A lysine sits in a short loop between helices, with an arginine beside it and tyrosines on either flank. It marks the centre of our site on crustacean hyperglycemic hormone B from Cherax destructor, and the binder facing it is an antibody Fv made of a heavy and a light variable domain.

Target sequence: QVFDQACKGVYDRAIFKKLDRVCDDCYNLYRKPYVATSCRQNCYSNLVFRQCLDDLLLVDVVDEYVSGVQIV

Starting design: VH: QVQLQESGAGLVKPSETLSLTCGVAGGSISDYVWSWIRQPPGKGLEWIGEIDQRGDTFYNPSLKSRVTISVDTSKSQFSLKLSSVTAADTAVYYCARREESEDTPGGLDYWGQGTLVTVSS VL: DIQMTQSPSILSASVGDRVTITCRASQSILKYLAWYQQKPGKAPTLVIYDITTLQSGVPSRFSGTESGTEFTLTISSLQPDDFATYYCQQNLKRPYTFGQGTKLEIK

Modelled complex:
């Protein structure tokens, strides 16, 4: 498992596993290395991650994912 | 410097298979994404499909199962087969390379000269 | 499929003019936007990728910008060599799609 040190004290293993899974699934959808890298930038707080949620049909649960990272 | 050259028959009969080969000179074929694009006379560009570094192929759904793209690394070539052609498949066919990296999206940075394939009616 | 809509379809301009060609994507394409130049009888050539990055060998008078899903190609001082048809392309979601083209005519 890869943990992003840029997430400064925001560390819930279960939440990060879900976020990482979103980016893995998004990569499998697009098969583009840039998407995989960008999806994880800024502790998953970026437009690529949001686009990935939309494309994976996870829009209804976006607040759960975002609040898990944005609390800090 | 990378150079791409399409080759194949310029005239194909309806219902037969269009077959083209793109020769790649001056670079590694294994490290890039290789694409086929076509342009009907006087019209715009249409993406046909691509084959990536892993050998996975992706095709335009509008062409459905008629398309096969393959690569032969020993000959530094990749190919296009389009089955069951009609007059609508008459176009200039281009092969092209796309560079992809973790840092930036890539474009089609090298193109072949293009070859006209006419489907006789 | 993501539709790429270019405007205008035909653009007439004089040498030295600043010209702008617009391309709108029907949905987000992230940074997967490229511009190609095609002269009659020739293959397209890459002008800009990653929205704003000039391909090697492209003159600095070419530039690209974005605002949301709207993208622009600008030529700051039109030269005779710039007469061509320009295409935008998204290559994020398959099938990758091109705009319908903008024919730039020099007068």
């Amino acid at each position: 498992q890869v943990f992003d040190q840029a997430c400064k004290g925001v560390y819930d293993r279960a939440i990060f596993k879900k976020l990482d899974r979103v980016c893995d699934d998004c990569y499998n959808l697009y098969r583009k290395p840039y998407v995989a890298t960008s999806c994880r930038q800024n502790c998953y707080s970026n437009l690529v991650f949001r686009q990935c949620l939309d494309d994976l049909l996870l829009v209804d649960v976006v607040d759960e994912y975002v609040s898990g990272v944005q609390i800090v | 410097q990378v150079q791409l050259q399409e080759s194949g028959a310029g005239l194909v009969k309806p219902s037969e298979t269009l077959s083209l080969t793109c020769g790649v000179a001056g670079g590694s074929i294994s490290d890039y994404v290789w694409s086929w694009i076509r342009q009907p006379p006087g019209k715009g560009l249409e993406w046909i499909g691509e084959i990536d570094q892993r050998g996975d192929t992706f095709y335009n759904p509008s062409l459905k199962s008629r398309v096969t793209i393959s690569v032969d690394t020993s000959k530094s070539q990749f190919s296009l087969k389009l089955s069951s052609v009609t007059a609508a498949d008459t176009a200039v066919y281009y092969c092209a390379r796309r560079e992809e990296s973790e840092d930036t999206p890539g474009g089609l940075d090298y193109w072949g000269q293009g070859t006209l394939v006419t489907v006789s009616s | 499929d993501i539709q790429m809509t270019q405007s205008p379809s035909i653009l007439s301009a004089s040498v030295g003019d600043r010209v702008t060609i617009t391309c709108r994507a029907s949905q987000s394409i992230l940074k997967y936007l490229a511009w190609y130049q095609q002269k009659p009888g020739k293959a397209p050539t890459l002008v800009i990728y990653d929205i704003t990055t000039l391909q090697s060998g492209v003159p600095s008078r070419f530039s690209g910008t974005e605002s949301g899903t709207e993208f622009t190609l600008t030529i700051s001082s039109l030269q005779p060599d710039d007469f061509a048809t320009y295409y935008c392309q998204q290559n994020l979601k398959r099938p990758y799609t091109f705009g319908q083209g903008t024919k730039l005519e020099i007068k």

All structures and binding effects here are computed, with none measured in the lab. Residues are numbered sequentially along each chain, without an antibody numbering scheme. Each trial makes one mutation in the reference, meaning the best design so far, and is judged against it.

At the start, the heavy chain's CDR-H2 loop gathers around target Arg31, while CDR-H3 runs along target Lys32, Pro33 and Tyr34. The light chain's CDR-L1 and CDR-L3 also meet that central lysine and reach out to helical target residues, including Tyr30, Val48, Gln51 and Asp55.

## Trial 1: heavy Pro105Ile

The heavy Pro105Ile variant's affinity for the target is estimated to be lower than that of the reference. The proline, in CDR-H3, rests against target Tyr34. With isoleucine, the antibody cannot be placed reliably on the target, so there are no new contacts to read. Both side chains are nonpolar, which suggests that proline's compact ring or its restraint on the backbone is what counts.

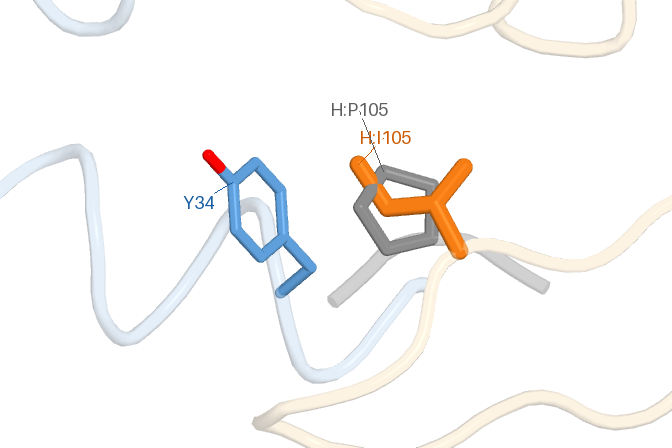
Heavy Pro105Ile beside target Tyr34, with the old side chain in gray, the new one in orange and the target in blue. Dashes in these pictures mark polar contacts in a single prediction; the text goes by what most predictions agree on, which may be fewer bonds.

## Trial 2: heavy Arg54Glu

Under heavy Arg54Glu, the interface is predicted to become weaker. The original arginine, in CDR-H2, lies close to target Arg31, putting two positive charges side by side. Glutamate could in principle turn that repulsion into attraction, but the variant yields no trustworthy bound arrangement, leaving the loss unexplained. The arginine stays.

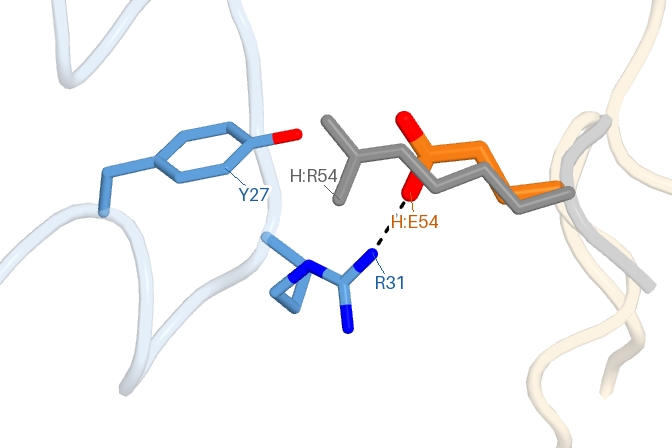
Heavy Arg54Glu with target Tyr27 and Arg31.

## Trial 3: light Leu92Phe

Against the reference, light Leu92Phe is predicted to leave binding about the same. Leucine at this CDR-L3 position leans on target Tyr30, and phenylalanine keeps that contact while extending to target Gln51.

Elsewhere, heavy Asp52 loses its salt bridge to target Arg31, heavy Ser101 its backbone hydrogen bond to target Tyr34, and light Ser28 its hydrogen bond to target Gln51. The extra packing and the lost polar contacts may cancel out. The starting design remains the reference.

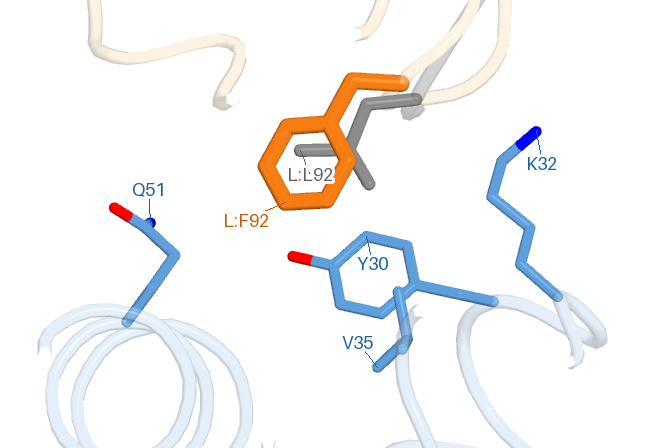
Light Leu92Phe among target Tyr30, Lys32, Val35 and Gln51.

## Trial 4: light Tyr32Phe

The estimated affinity of the light Tyr32Phe variant is higher than that of the reference. This CDR-L1 tyrosine lies against target Lys32, Tyr34 and Val35, and phenylalanine retains the first two. The gain comes even though salt bridges drop out between heavy Asp52 and target Arg31, and between heavy Glu100 and target Lys32.

The contacts offer no direct explanation. One possibility is that the tyrosine's hydroxyl, which has no hydrogen-bond partner on the target, is costly to take out of water, so a plain ring suits the spot better. This variant becomes the reference.

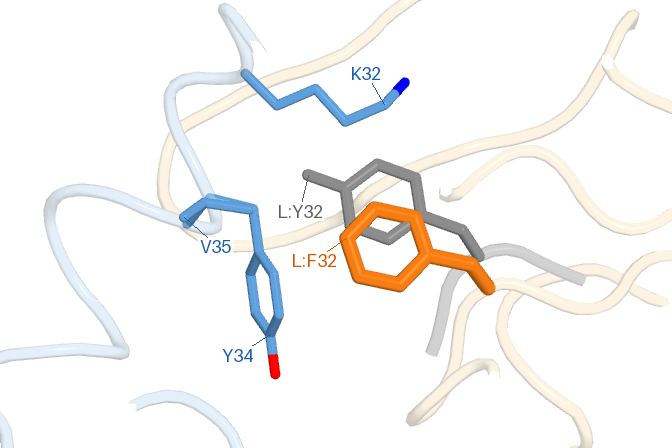
Light Tyr32Phe with target Lys32, Tyr34 and Val35.

## Trial 5: heavy Pro105Tyr

With heavy Pro105Tyr, the interface is expected to become much weaker. Where proline meets target Tyr34, tyrosine settles against target Lys32. The backbone hydrogen bond from heavy Ser101 to target Tyr34 also disappears.

A restored salt bridge at heavy Asp52 and a new hydrogen bond from the backbone of light Leu92 to target Lys32 do not make up the difference. Taken with the isoleucine result, this suggests that proline shapes CDR-H3 to fit along target Tyr34.

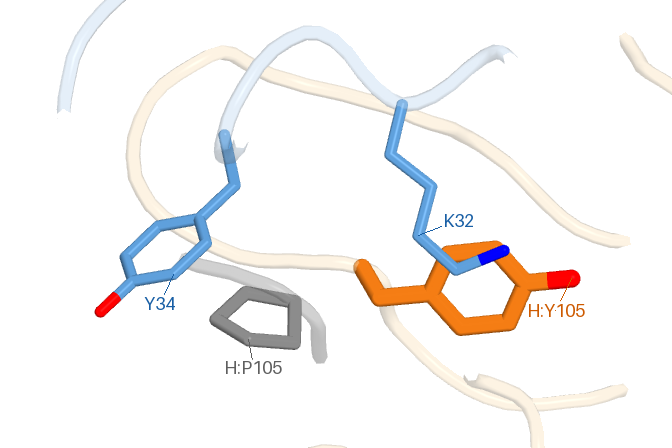
Heavy Pro105Tyr with target Lys32 and Tyr34.

## Trial 6: light Leu30Trp

Compared with the reference, light Leu30Trp is predicted to make the antibody a poorer binder. The CDR-L1 leucine nestles against a helical patch of target Leu47, Val48 and Gln51. Tryptophan keeps the last two and trades target Leu47 for Tyr30.

Across the interface, heavy Glu100 regains its salt bridge, but heavy Ser101 and Pro105 both lose their hold on target Tyr34. The bulky ring may shift how the whole antibody sits, so that a light-chain mutation costs heavy-chain contacts.

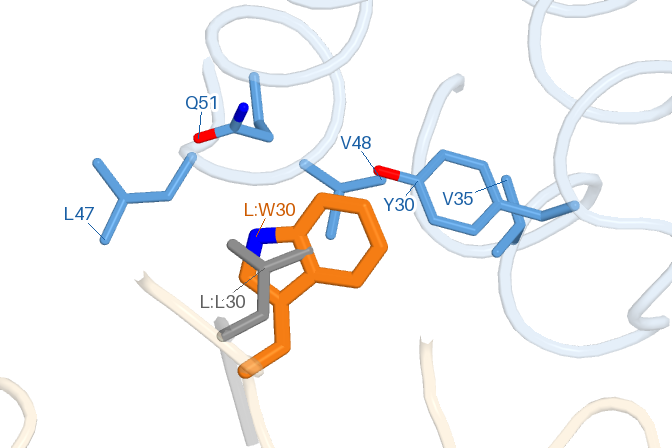
Light Leu30Trp among target Tyr30, Val35, Leu47, Val48 and Gln51.

## Trial 7: heavy Glu100Phe

The heavy Glu100Phe variant's affinity is estimated to be far below that of the reference. Both side chains touch target Pro33 from CDR-H3. Other contacts shift in both directions, with heavy Asp52 recovering its salt bridge and light Leu30 leaving target Val48.

Charge is a plausible cause of the drop. The glutamate pairs with target Lys32 in several related designs, though not in the current reference, and phenylalanine can offer that lysine no countercharge.

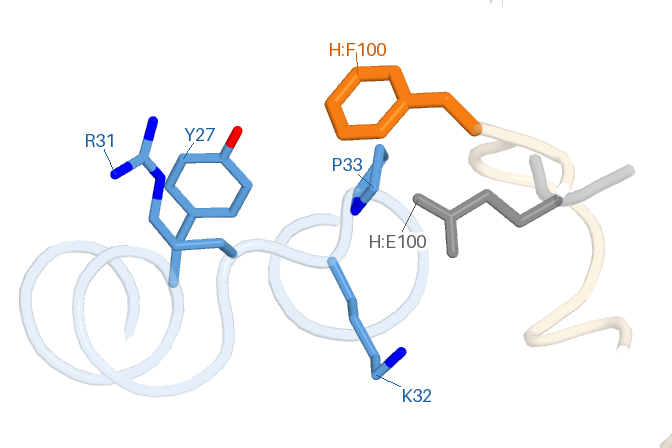
Heavy Glu100Phe with target Tyr27, Arg31, Lys32 and Pro33.

## Trial 8: light Leu92Asp

Under light Leu92Asp, the modelled interface becomes much weaker. Leucine gives target Tyr30 a nonpolar surface to rest on, whereas the aspartate variant has no dependable placement on the target. A short, charged side chain is probably a poor partner for that aromatic ring, since it would have to shed water while supplying little packing.

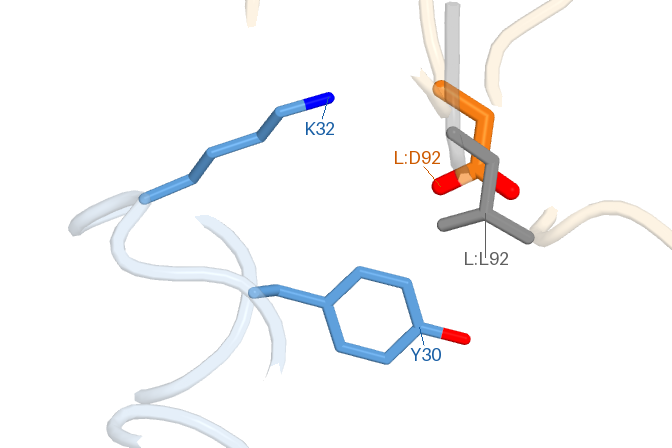
Light Leu92Asp with target Tyr30 and Lys32.

## Trial 9: heavy Arg54Asp

Against the reference, heavy Arg54Asp is predicted to leave binding essentially unchanged. Aspartate replaces the like-charge encounter with target Arg31 by a salt bridge. The bridges at heavy Asp52 and Glu100 return too, while light Leu30 slips off target Val48.

Salt bridges often repay little more than the cost of pulling their charges from water, which may be the case here. Since aspartate is tolerated and glutamate fared worse, charge alone does not explain this position. The reference keeps its arginine.

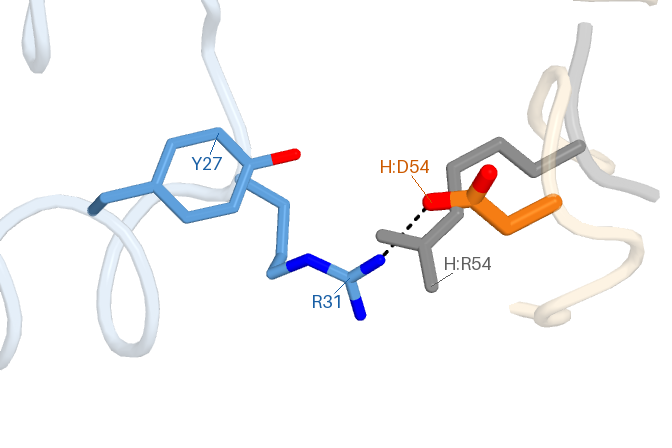
Heavy Arg54Asp with target Tyr27 and Arg31.

## Trial 10: heavy Asp56Gln

The computed affinity of the heavy Asp56Gln variant is close to that of the reference. In CDR-H2, aspartate's salt bridge to target Arg31 gives way to a hydrogen bond from glutamine. Heavy Glu100 also engages target Lys32, and light Leu30 loses target Val48. A neutral polar partner seems adequate for the target arginine here, but the mutation is not carried forward.

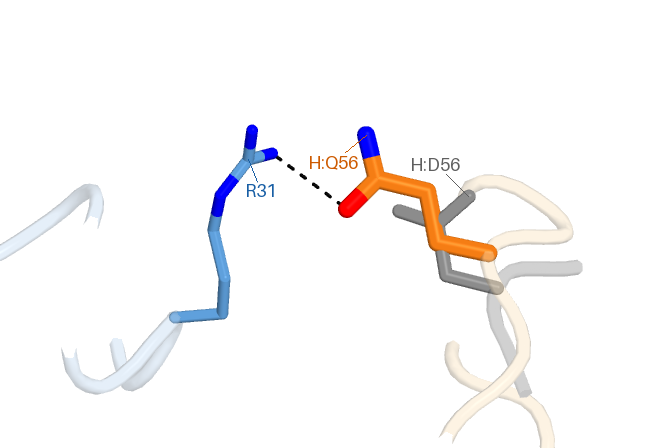
Heavy Asp56Gln with target Arg31.

## Trial 11: light Leu92Ile

With light Leu92Ile, the interface is predicted to weaken. Both isomers contact target Tyr30, and heavy Glu100 even regains its salt bridge, so the contacts do not reveal the cost.

Shape may be the answer. Isoleucine branches right next to the backbone, while leucine and the tolerated phenylalanine branch one carbon farther out. Together with the aspartate result, this points to a preference for a nonpolar side chain that is slim at its base.

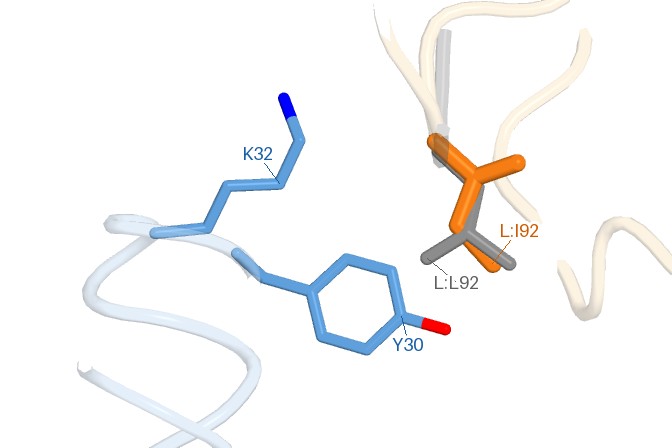
Light Leu92Ile with target Tyr30 and Lys32.

## Trial 12: light Asn91Ser

Relative to the reference, light Asn91Ser is predicted to make the antibody a slightly better binder. This CDR-L3 position hydrogen-bonds to target Lys32 through its backbone, so the bond survives the swap, and no other contact changes. The smaller serine may simply fit more easily near the lysine. It joins light Phe32 in the new reference.

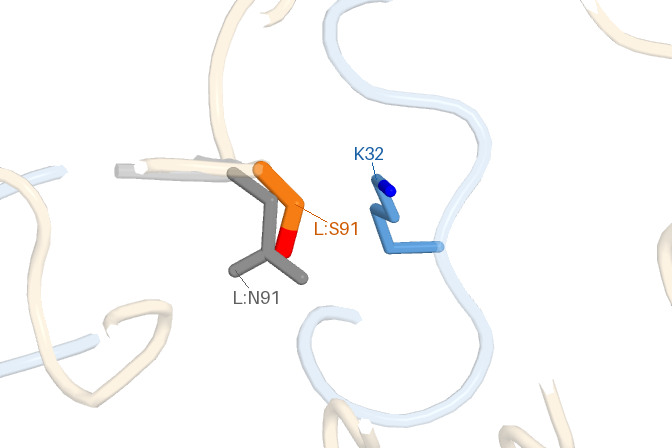
Light Asn91Ser with target Lys32.

## Trial 13: heavy Asp103Lys

The heavy Asp103Lys variant's affinity is estimated to be similar to that of the reference. Either residue only grazes target Tyr34 from CDR-H3. Elsewhere, heavy Arg54 settles against target Arg31 and light Leu30 loses target Val48. Such a muted response to a charge reversal suggests a side chain facing mostly solvent, and the reference is unchanged.

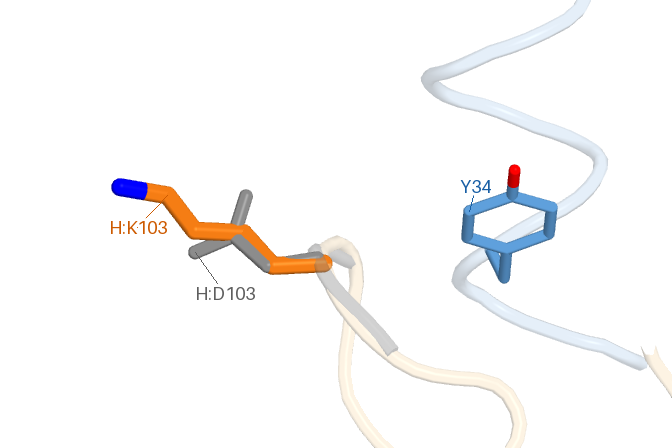
Heavy Asp103Lys with target Tyr34.

## Trial 14: heavy Arg98Phe

Under heavy Arg98Phe, the interface is expected to become slightly stronger. This CDR-H3 arginine has no consistent target partner in the reference, although it sits near target Lys32 in the starting design. Phenylalanine just brushes that lysine.

Light Arg94 gains a hydrogen bond to the backbone of target Arg31, while packing is lost between heavy Glu102 and target Thr37, light Lys31 and target Tyr34, and light Tyr96 and target Lys32. The small benefit may come from removing a positive charge near a positive target loop. The mutation is kept.

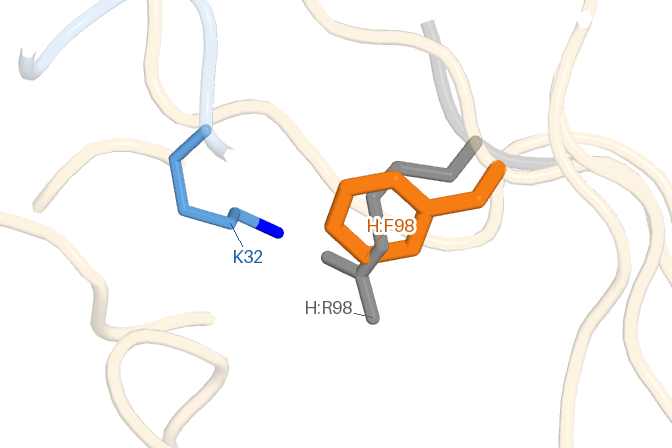
Heavy Arg98Phe with target Lys32.

## Trial 15: light Tyr96Leu

Against the reference, light Tyr96Leu is predicted to leave binding much as it is. The CDR-L3 tyrosine hydrogen-bonds to target Lys32, which leucine hardly reaches. Heavy Glu102 recovers target Thr37, while light Leu30 and Lys93 lose their packing with target Val48 and Tyr30, respectively. The hydrogen bond appears dispensable, perhaps because the lysine has other partners, but with no gain the tyrosine stays.

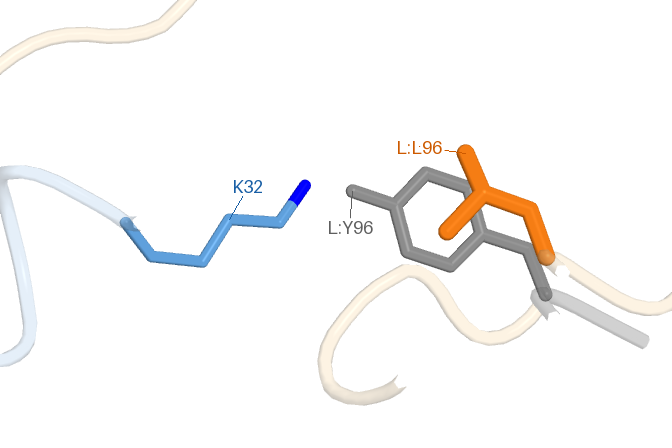
Light Tyr96Leu with target Lys32.

## What this target wants

The best design of the series combines light Tyr32Phe/Asn91Ser with heavy Arg98Phe. Its predicted binding ranks far above that of the starting design, and its interface is modelled with moderate confidence.

Final design: VH: QVQLQESGAGLVKPSETLSLTCGVAGGSISDYVWSWIRQPPGKGLEWIGEIDQRGDTFYNPSLKSRVTISVDTSKSQFSLKLSSVTAADTAVYYCARFEESEDTPGGLDYWGQGTLVTVSS VL: DIQMTQSPSILSASVGDRVTITCRASQSILKFLAWYQQKPGKAPTLVIYDITTLQSGVPSRFSGTESGTEFTLTISSLQPDDFATYYCQQSLKRPYTFGQGTKLEIK

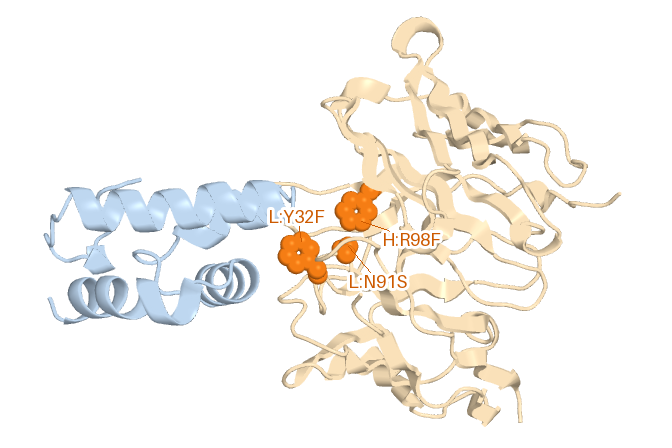
The final complex, with the target in pale blue, the antibody in pale orange, and the side chains of light Tyr32Phe/Asn91Ser and heavy Arg98Phe as orange spheres.

Around the target's nonpolar surfaces, the predictions favor side chains of closely matched shape. That means proline at heavy 105 and phenylalanine at light 32 against target Tyr34, leucine at light 30 by target Val48 and Gln51, and leucine or phenylalanine at light 92 on target Tyr30.

At the positive loop, they favor giving target Lys32 a glutamate at heavy 100 and a backbone hydrogen bond from light 91, with slight preferences for serine there and phenylalanine at heavy 98. Target Arg31 accepts either aspartate or glutamine at heavy 56, and heavy 103 and light 96 also show some latitude.

The predictions argue against replacing heavy Pro105 with larger residues, swapping heavy Glu100 for an aromatic ring, or placing tryptophan at light 30, aspartate or isoleucine at light 92, or glutamate at heavy 54. Extra salt bridges alone do not reliably raise predicted affinity, so the favored binder keeps its close packing and an acidic partner near the central lysine.